# A nanobody on the helical face of ferritin

The binder covers a mostly helical patch of ferritin from Actinomycetes. One helical stretch offers glutamates interspersed with nonpolar side chains, a second runs nearby, and a loop borders the site.

Target sequence: MKMSEDLEVGFGRQITREFGSAMLYRQLAIELELRDLPGMASWMRAHATEELGHADRLIAHLVARGNHPLIGDITVPSIKADNVTELFEIALEAEQEISEAIRELYRLAEEQGDIDSRPTIDWFISEQIEEEDTVGEIVGRLRMVEEDGSGLLRIDAELASSGA

Starting nanobody (VHH): QVQLQESGGGLVQAGGSLRLSCAASGRIHGIIIMGWYRQAPGKERELVATITDDGDTNYADSVRGRFTIARDNAKNTVYLQMNSLNPEDTAVYYCNAEKRGLVLGTISDYWGQGTQVTVSS

Structure prediction before any mutation:
Amino acid sequence: MKMSEDLEVGFGRQITREFGSAMLYRQLAIELELRDLPGMASWMRAHATEELGHADRLIAHLVARGNHPLIGDITVPSIKADNVTELFEIALEAEQEISEAIRELYRLAEEQGDIDSRPTIDWFISEQIEEEDTVGEIVGRLRMVEEDGSGLLRIDAELASSGA
Amino acid sequence: QVQLQESGGGLVQAGGSLRLSCAASGRIHGIIIMGWYRQAPGKERELVATITDDGDTNYADSVRGRFTIARDNAKNTVYLQMNSLNPEDTAVYYCNAEKRGLVLGTISDYWGQGTQVTVSS
């Protein structure tokens, strides 16, 4: 039933990263609000909420197995961005970091012979493919408009209506 | 995955000048410090100069006043202007970037392949 101590620590680190991702998305929303792009900001806030759900899914797995999830230290990085496209590029890179961390968690579970974690980790592998695809598409469209004001306002309106 | 590409090395006479460039590409968000190190034959790699994303600079004593590091954030490129070169500056010069993960929290170092600087008397 219980997972190994090494795997428990690995999941705890992943839980912490998911909460960190939520905080990063909240900071990105602030940056977009300050740039008068409330649709994009709303999209970021909705995505931050989804990341909290990711953390909860990991917590639920550990609790159901009789393990003790621990949330570690969270540091929100300083956002250094010259333009709107860079804010979404930061989000994309953060998703790529999470995807790599999920792959490492998968390898750890395999090394530990932990079969019961496979459905949970597989869900995250699939989720990360969709996360990278969604953010990547937005980055591509932002690159297309090259910071043109009307293009930015159009994408802002589209993201406001999609809700994530 | 940060890739660093150095350029601008070569042969120069003592007292001369060279300007090195290092362009960063790939997953560049989170780079907090860039800099130059050098390694002469038979010696350990040593710091030459660093610059933070806020523009704070640091120089080795041996190059202070002769070398200037600058950063073009729009191009993700750092430059090392090397003036008043002497034969003791002969080395392979390496670009370095330190990156903090956006959600991972770890600091990683990335290195270029190096560019040769040779100062003849």

Residues are numbered sequentially along each chain, not by an antibody scheme. Every structure and binding outcome here is computed, and none is measured.

In the starting model, the nanobody uses all three of its binding loops, or CDRs. In CDR1, R27 and H29 lie along the target helix from E89 to E100. In CDR2, D54 forms a salt bridge with target K80. In CDR3, K99 pairs with target E93, while L102, V103 and L104 rest against the helices and hydrogen-bond through their backbone to target E97.

Each mutant is built on, and compared with, the best design so far, called the reference.

## CDR1 along the acidic helix

If the binder undergoes R27W, its complex with the target is predicted to form more readily. The arginine lies against target E93 and Q96, hydrogen-bonds to Q96 and forms a salt bridge with E100. Tryptophan gives up that bridge, keeps the rest and also reaches E97. Elsewhere, the backbone of binder I28 gains a hydrogen bond to target E93, and binder K99 pairs with E97.

Glutamate and glutamine have nonpolar stems beneath their polar tips, and covering these with a broad ring may be worth more than an exposed charge pair. R27W is carried forward.

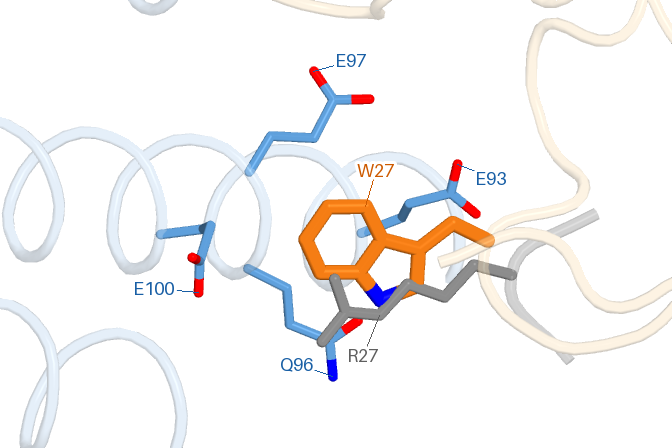
R27W beside target E93, Q96, E97 and E100, with the old side chain in gray, the new one in orange and target residues in blue. Only one of the repeated predictions is pictured each time, with dashes for its possible hydrogen bonds; only those that persist from model to model count as bonds in the text.

H29L, placed in the reference, shifts predicted binding very unfavorably. Histidine fits against target E89, I90 and E93, with a backbone hydrogen bond to E93. The leucine mutant cannot be placed reliably on the target, so its contacts are unknown. A flat, polar ring plausibly suits this partly acidic spot better than a branched hydrocarbon.

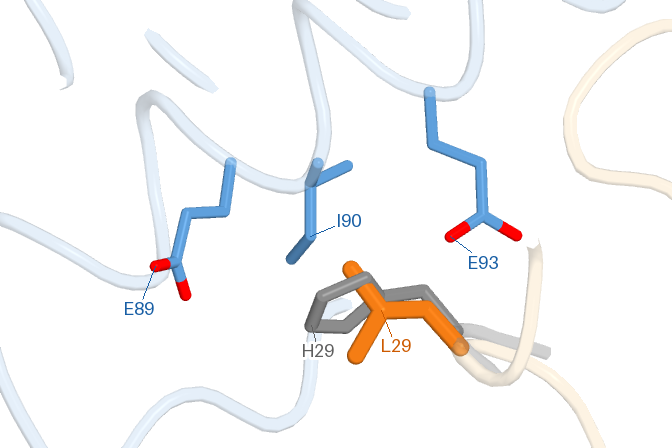
H29L with target E89, I90 and E93.

## CDR3 against the helices

The modelled interaction between the target and the L102W mutant suffers. Leucine contacts target I90, E93, A94 and E97. Tryptophan retains these and the backbone bond to E97, extends to L24 and P77, and hydrogen-bonds to E93. However, binder W27 loses its hold on target Q96 and E97 and meets E89 instead. The larger ring seems to gain local contact at the cost of unsettling CDR1.

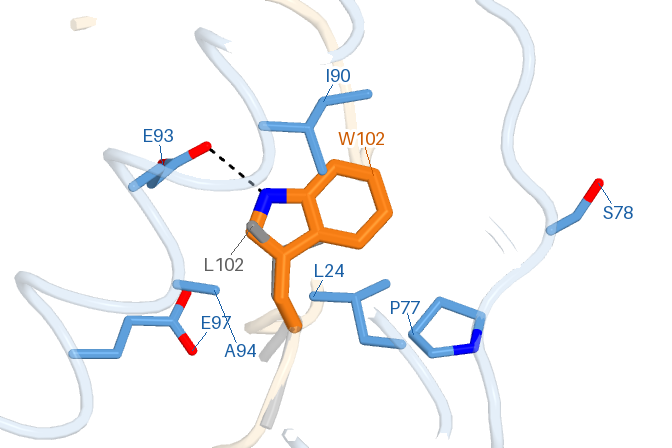
L102W among target L24, P77, I90, E93, A94 and E97.

With V103Q, the complex is expected to form far less readily. Valine nestles against target S21, E97 and I98, and its backbone bonds to E97. No dependable bound arrangement emerges for glutamine, so any explanation is tentative, but its longer polar side chain may not fit between the helices.

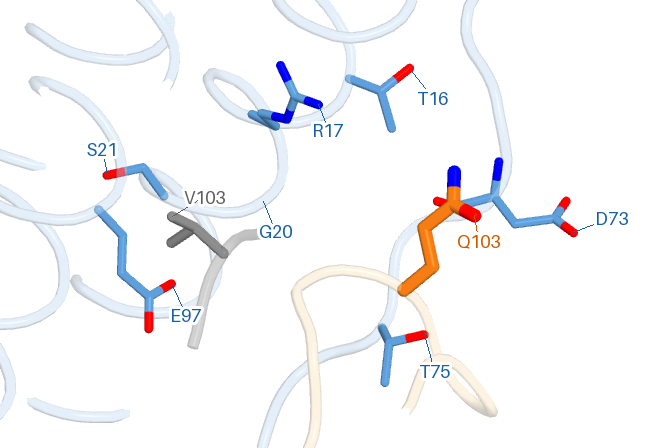
V103Q laid onto the earlier design's pose, with target residues including R17, G20, S21 and E97.

Putting G101S into the reference shifts computed binding favorably. Glycine only grazes target E97, whereas serine hydrogen-bonds to it. The neighboring contacts rearrange: binder V103 meets target R17, and binder L104 meets T16 and forms a backbone-to-backbone hydrogen bond with T75. In exchange, target E97 loses its salt bridge to K99, its packing with L102 and its bond to the V103 backbone.

A small hydroxyl is a natural partner for a carboxylate, though the gain may also come from the loop's new seating. G101S joins R27W in the reference.

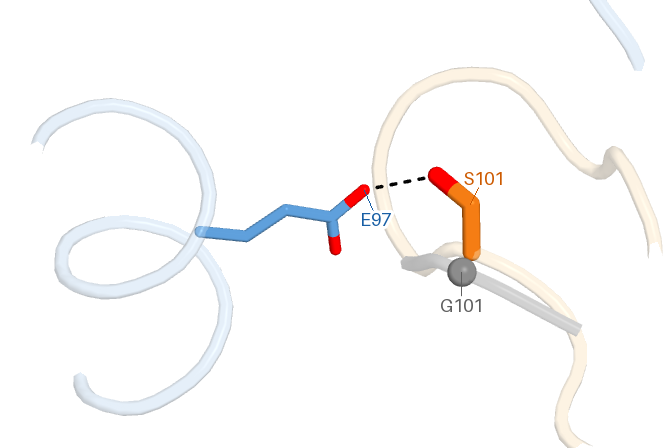
G101S with target E97.

The predicted interaction suffers in the S101F mutant. Phenylalanine leans on target E97, but its side chain cannot make serine's hydrogen bond. The earlier E97 contacts of binder K99, L102 and V103 return, while the newly acquired ones with target R17, T16 and T75 disappear. This reversal supports the idea that serine helps seat the whole loop.

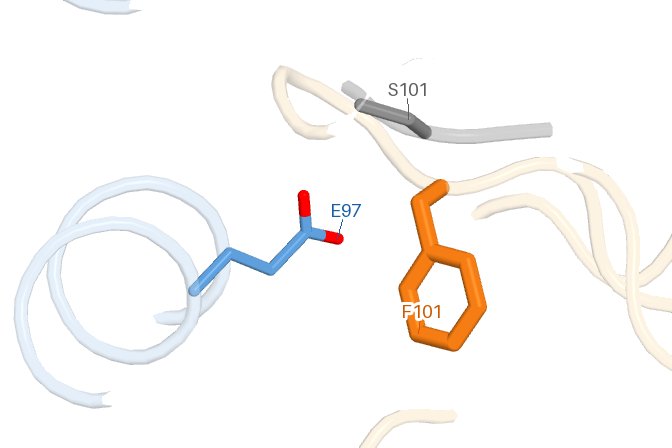
S101F with target E97.

## The start of CDR1

If the binder undergoes W27H, the modelled complex forms less readily. In the current reference, tryptophan spans target E93, Q96, E97 and E100. Histidine keeps E93 and Q96, including the hydrogen bond to Q96, but no longer covers E97 or E100. Because the bond survives, the smaller ring's reduced coverage is the likely cost.

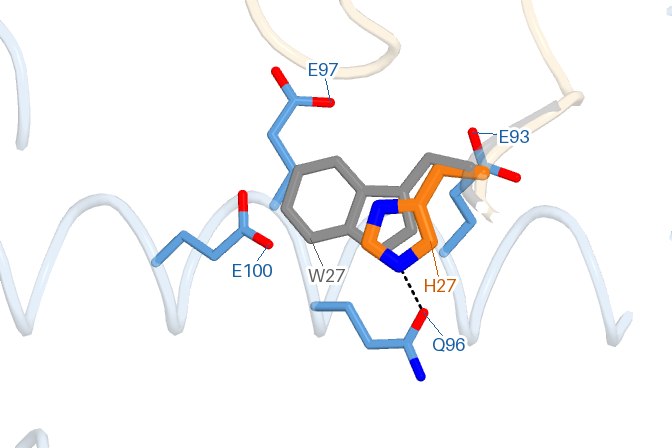
W27H with target E93, Q96, E97 and E100.

W27K moves predicted binding in an unfavorable direction. Lysine rests against target E93 and Q96, without tryptophan's hydrogen bond or its reach to E97 and E100. A positive charge looks attractive beside these glutamates, yet it forms no salt bridge in the model. Breadth appears to matter more than charge here.

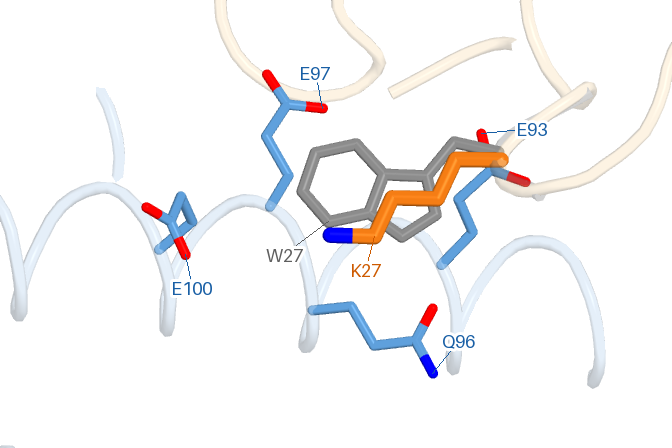
W27K with target E93, Q96, E97 and E100.

The computed interaction with the G26L mutant suffers badly. Glycine just brushes target E93, and leucine just brushes Q96. The larger difference is next door, where binder W27 loses contact with E93 and Q96, including its hydrogen bond. Glycine allows backbone shapes that other residues resist, and it may be needed to position the tryptophan.

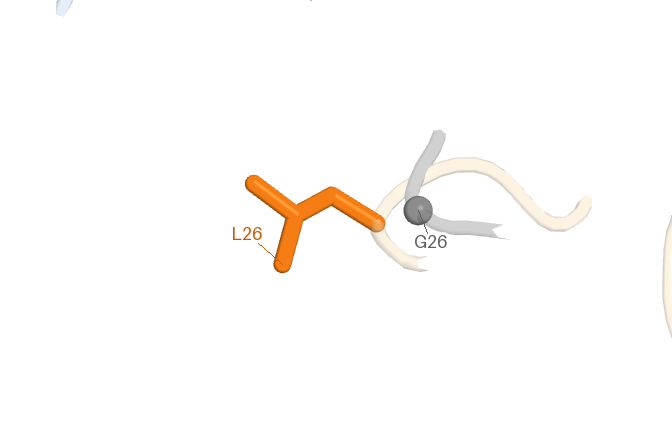
G26L, with no target residue close enough to be drawn.

## CDR3 from the helices to the target loop

With L104P, the complex is predicted to form much less readily. Leucine lies against target T16 and R17 and bonds to the backbone of T75. Proline touches T16, G20 and I74, but the T75 bond is gone. Binder W27 also loses target E100, D54 loses its bridge to K80, and S101 loses its bond to E97. Proline is rigid and has no backbone NH, which could explain both the local loss and the wider disturbance.

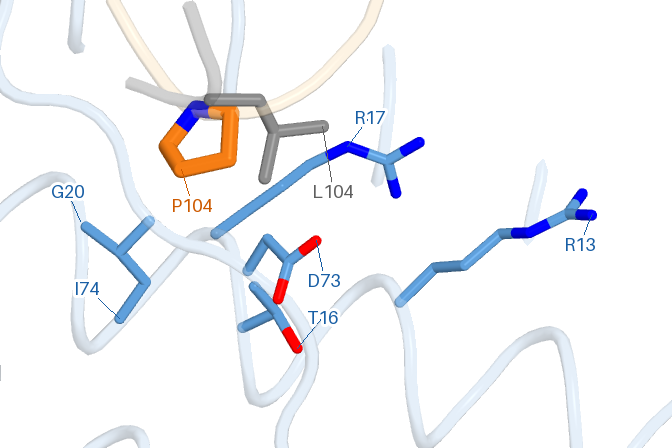
L104P with target R13, T16, R17, G20, D73 and I74.

L102P, placed in the reference, shifts modelled binding unfavorably. Leucine contacts target I90, E93 and A94, with a backbone hydrogen bond to E97, and proline keeps only A94. Binder H29 gains a bond to target E89 and V103 gains contact with A94, but W27 loses E100 and V103 loses R17. Proline's shorter reach and missing NH probably both count against it.

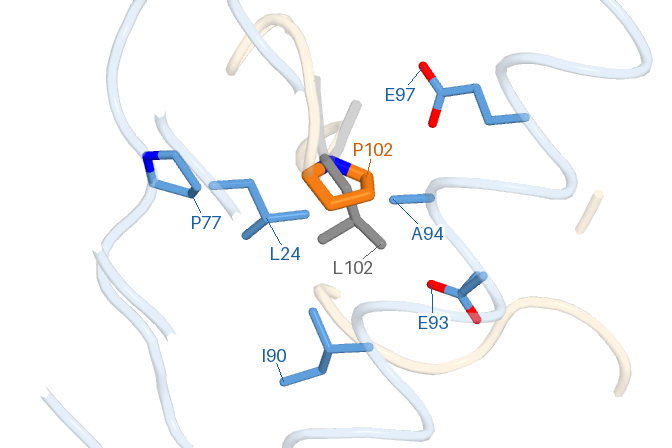
L102P with target L24, P77, I90, E93, A94 and E97.

The predicted interaction with the L102I mutant suffers. Isoleucine keeps leucine's contacts and backbone bond and adds target L24, while binder V103 gains target A94. These contacts do not explain the result. Branching closer to the backbone might strain the loop, but that is conjecture.

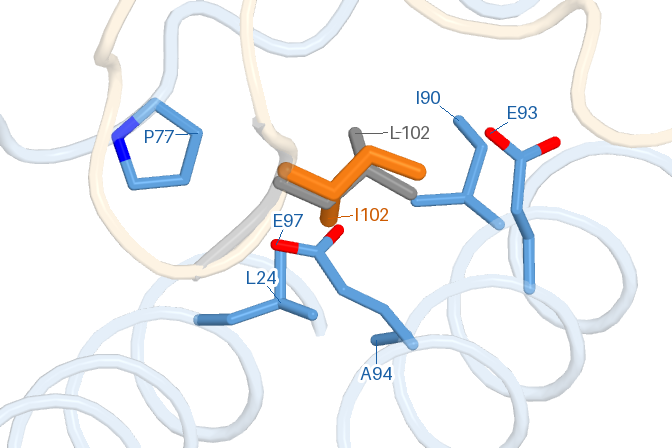
L102I with target L24, P77, I90, E93, A94 and E97.

If the binder takes on G105T, its complex is expected to form less readily. Glycine skims target T75, and threonine finds no lasting partner. Binder S101 loses its bond to target E97, which returns to its earlier contacts with K99, L102 and V103. Binder V103 also loses target R17, and W27 loses E100. A branched side chain here seems to disturb the seating that came with serine.

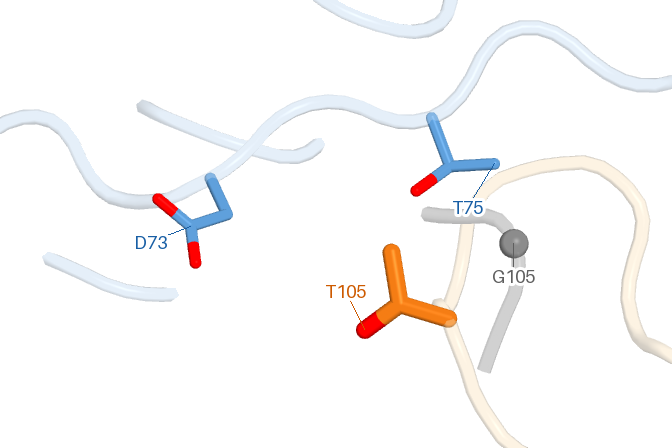
G105T with target D73 and T75.

V103T leaves computed binding about where it was. Valine contacts target R17, S21, E97 and I98. Threonine sits against R17, A94 and I98 and hydrogen-bonds to E97 through both side chain and backbone. Binder K99 regains its bridge to E97, while L104 loses its bond to target T75.

The gains and losses appear to cancel. Threonine is close to valine in shape and glutamine is not, which suggests that a compact fit matters more here than being strictly nonpolar. The reference keeps valine.

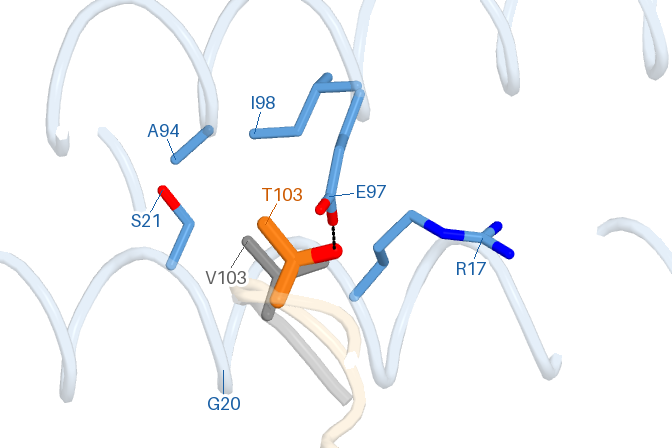
V103T with target R17, G20, S21, A94, E97 and I98.

## Where CDR1 and CDR3 meet at target E93

The modelled interaction with the K99T mutant suffers severely. Lysine forms a salt bridge with target E93, whereas the short, neutral threonine makes no consistent contact. CDR1 is affected too: I28 loses its backbone bond to E93, and W27 loses its bond to target Q96 and its contact with E100. The lysine may therefore both offset the target's charge and help hold the neighboring loop in place.

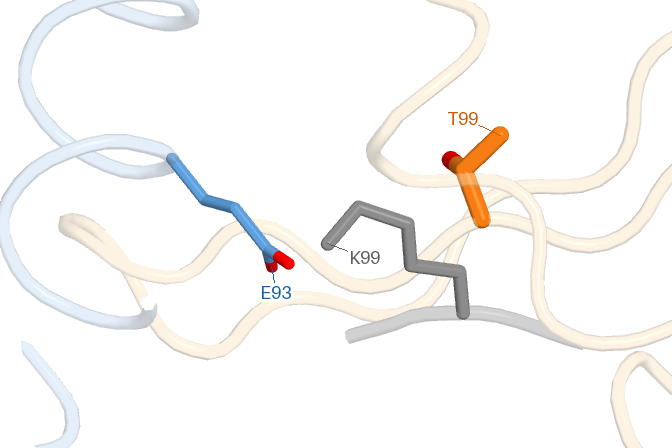
K99T with target E93.

With G26M, the complex is predicted to form far less readily. Glycine's faint contact with target E93 gives way to no persistent contact at all, and binder W27 loses Q96, hydrogen bond included, as well as E97. Flexible methionine thus disrupts its neighbor much as branched leucine does, strengthening the inference that this position needs glycine.

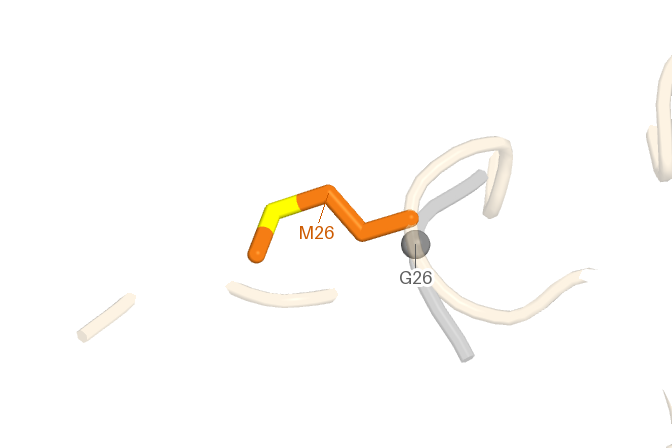
G26M, with no target residue close enough to be drawn.

## The interface as a whole

The best design is R27W/G101S. Its modelled interface is confident, and it is predicted to bind far better than the starting nanobody.

Final sequence: QVQLQESGGGLVQAGGSLRLSCAASGWIHGIIIMGWYRQAPGKERELVATITDDGDTNYADSVRGRFTIARDNAKNTVYLQMNSLNPEDTAVYYCNAEKRSLVLGTISDYWGQGTQVTVSS

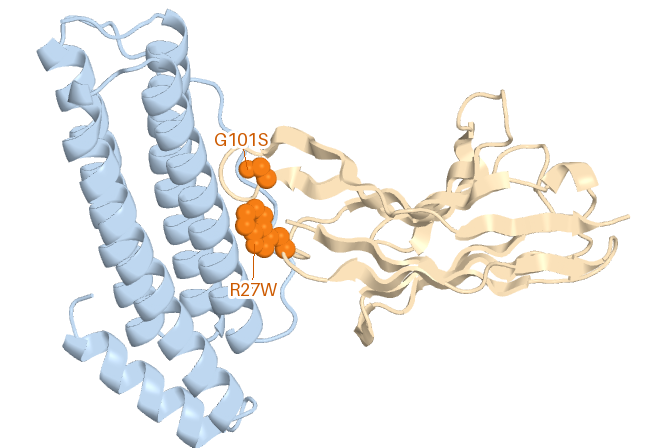
The whole final complex, with the target in pale blue, the binder in pale orange and the side chains changed by R27W/G101S as orange spheres.

The predictions favor a binder that covers the acidic helix while giving its polar groups well-placed partners. In CDR1, that means a broad aromatic tryptophan at 27 across target E93 to E100, and histidine at 29 beside E89, I90 and E93. In CDR3, it means a long, positive lysine at 99 for target E93 and a small hydrogen-bonding serine at 101 for E97. Leucine is preferred at 102, compact valine or threonine fits at 103, and leucine at 104 lies against target T16 and R17 with its backbone bonded to T75. Binder D53 and D54 both pair with target K80 in the final model, although no mutant tests them.

The predictions disfavor replacing the binder's glycines at 26 and 105, putting proline at 102 or 104, shrinking the side chain at 27 or 99, and adding bulk at 101, 102 or 103. They also caution against judging a change by its own contacts alone, since a residue that touches more of this target can still leave the binder worse off.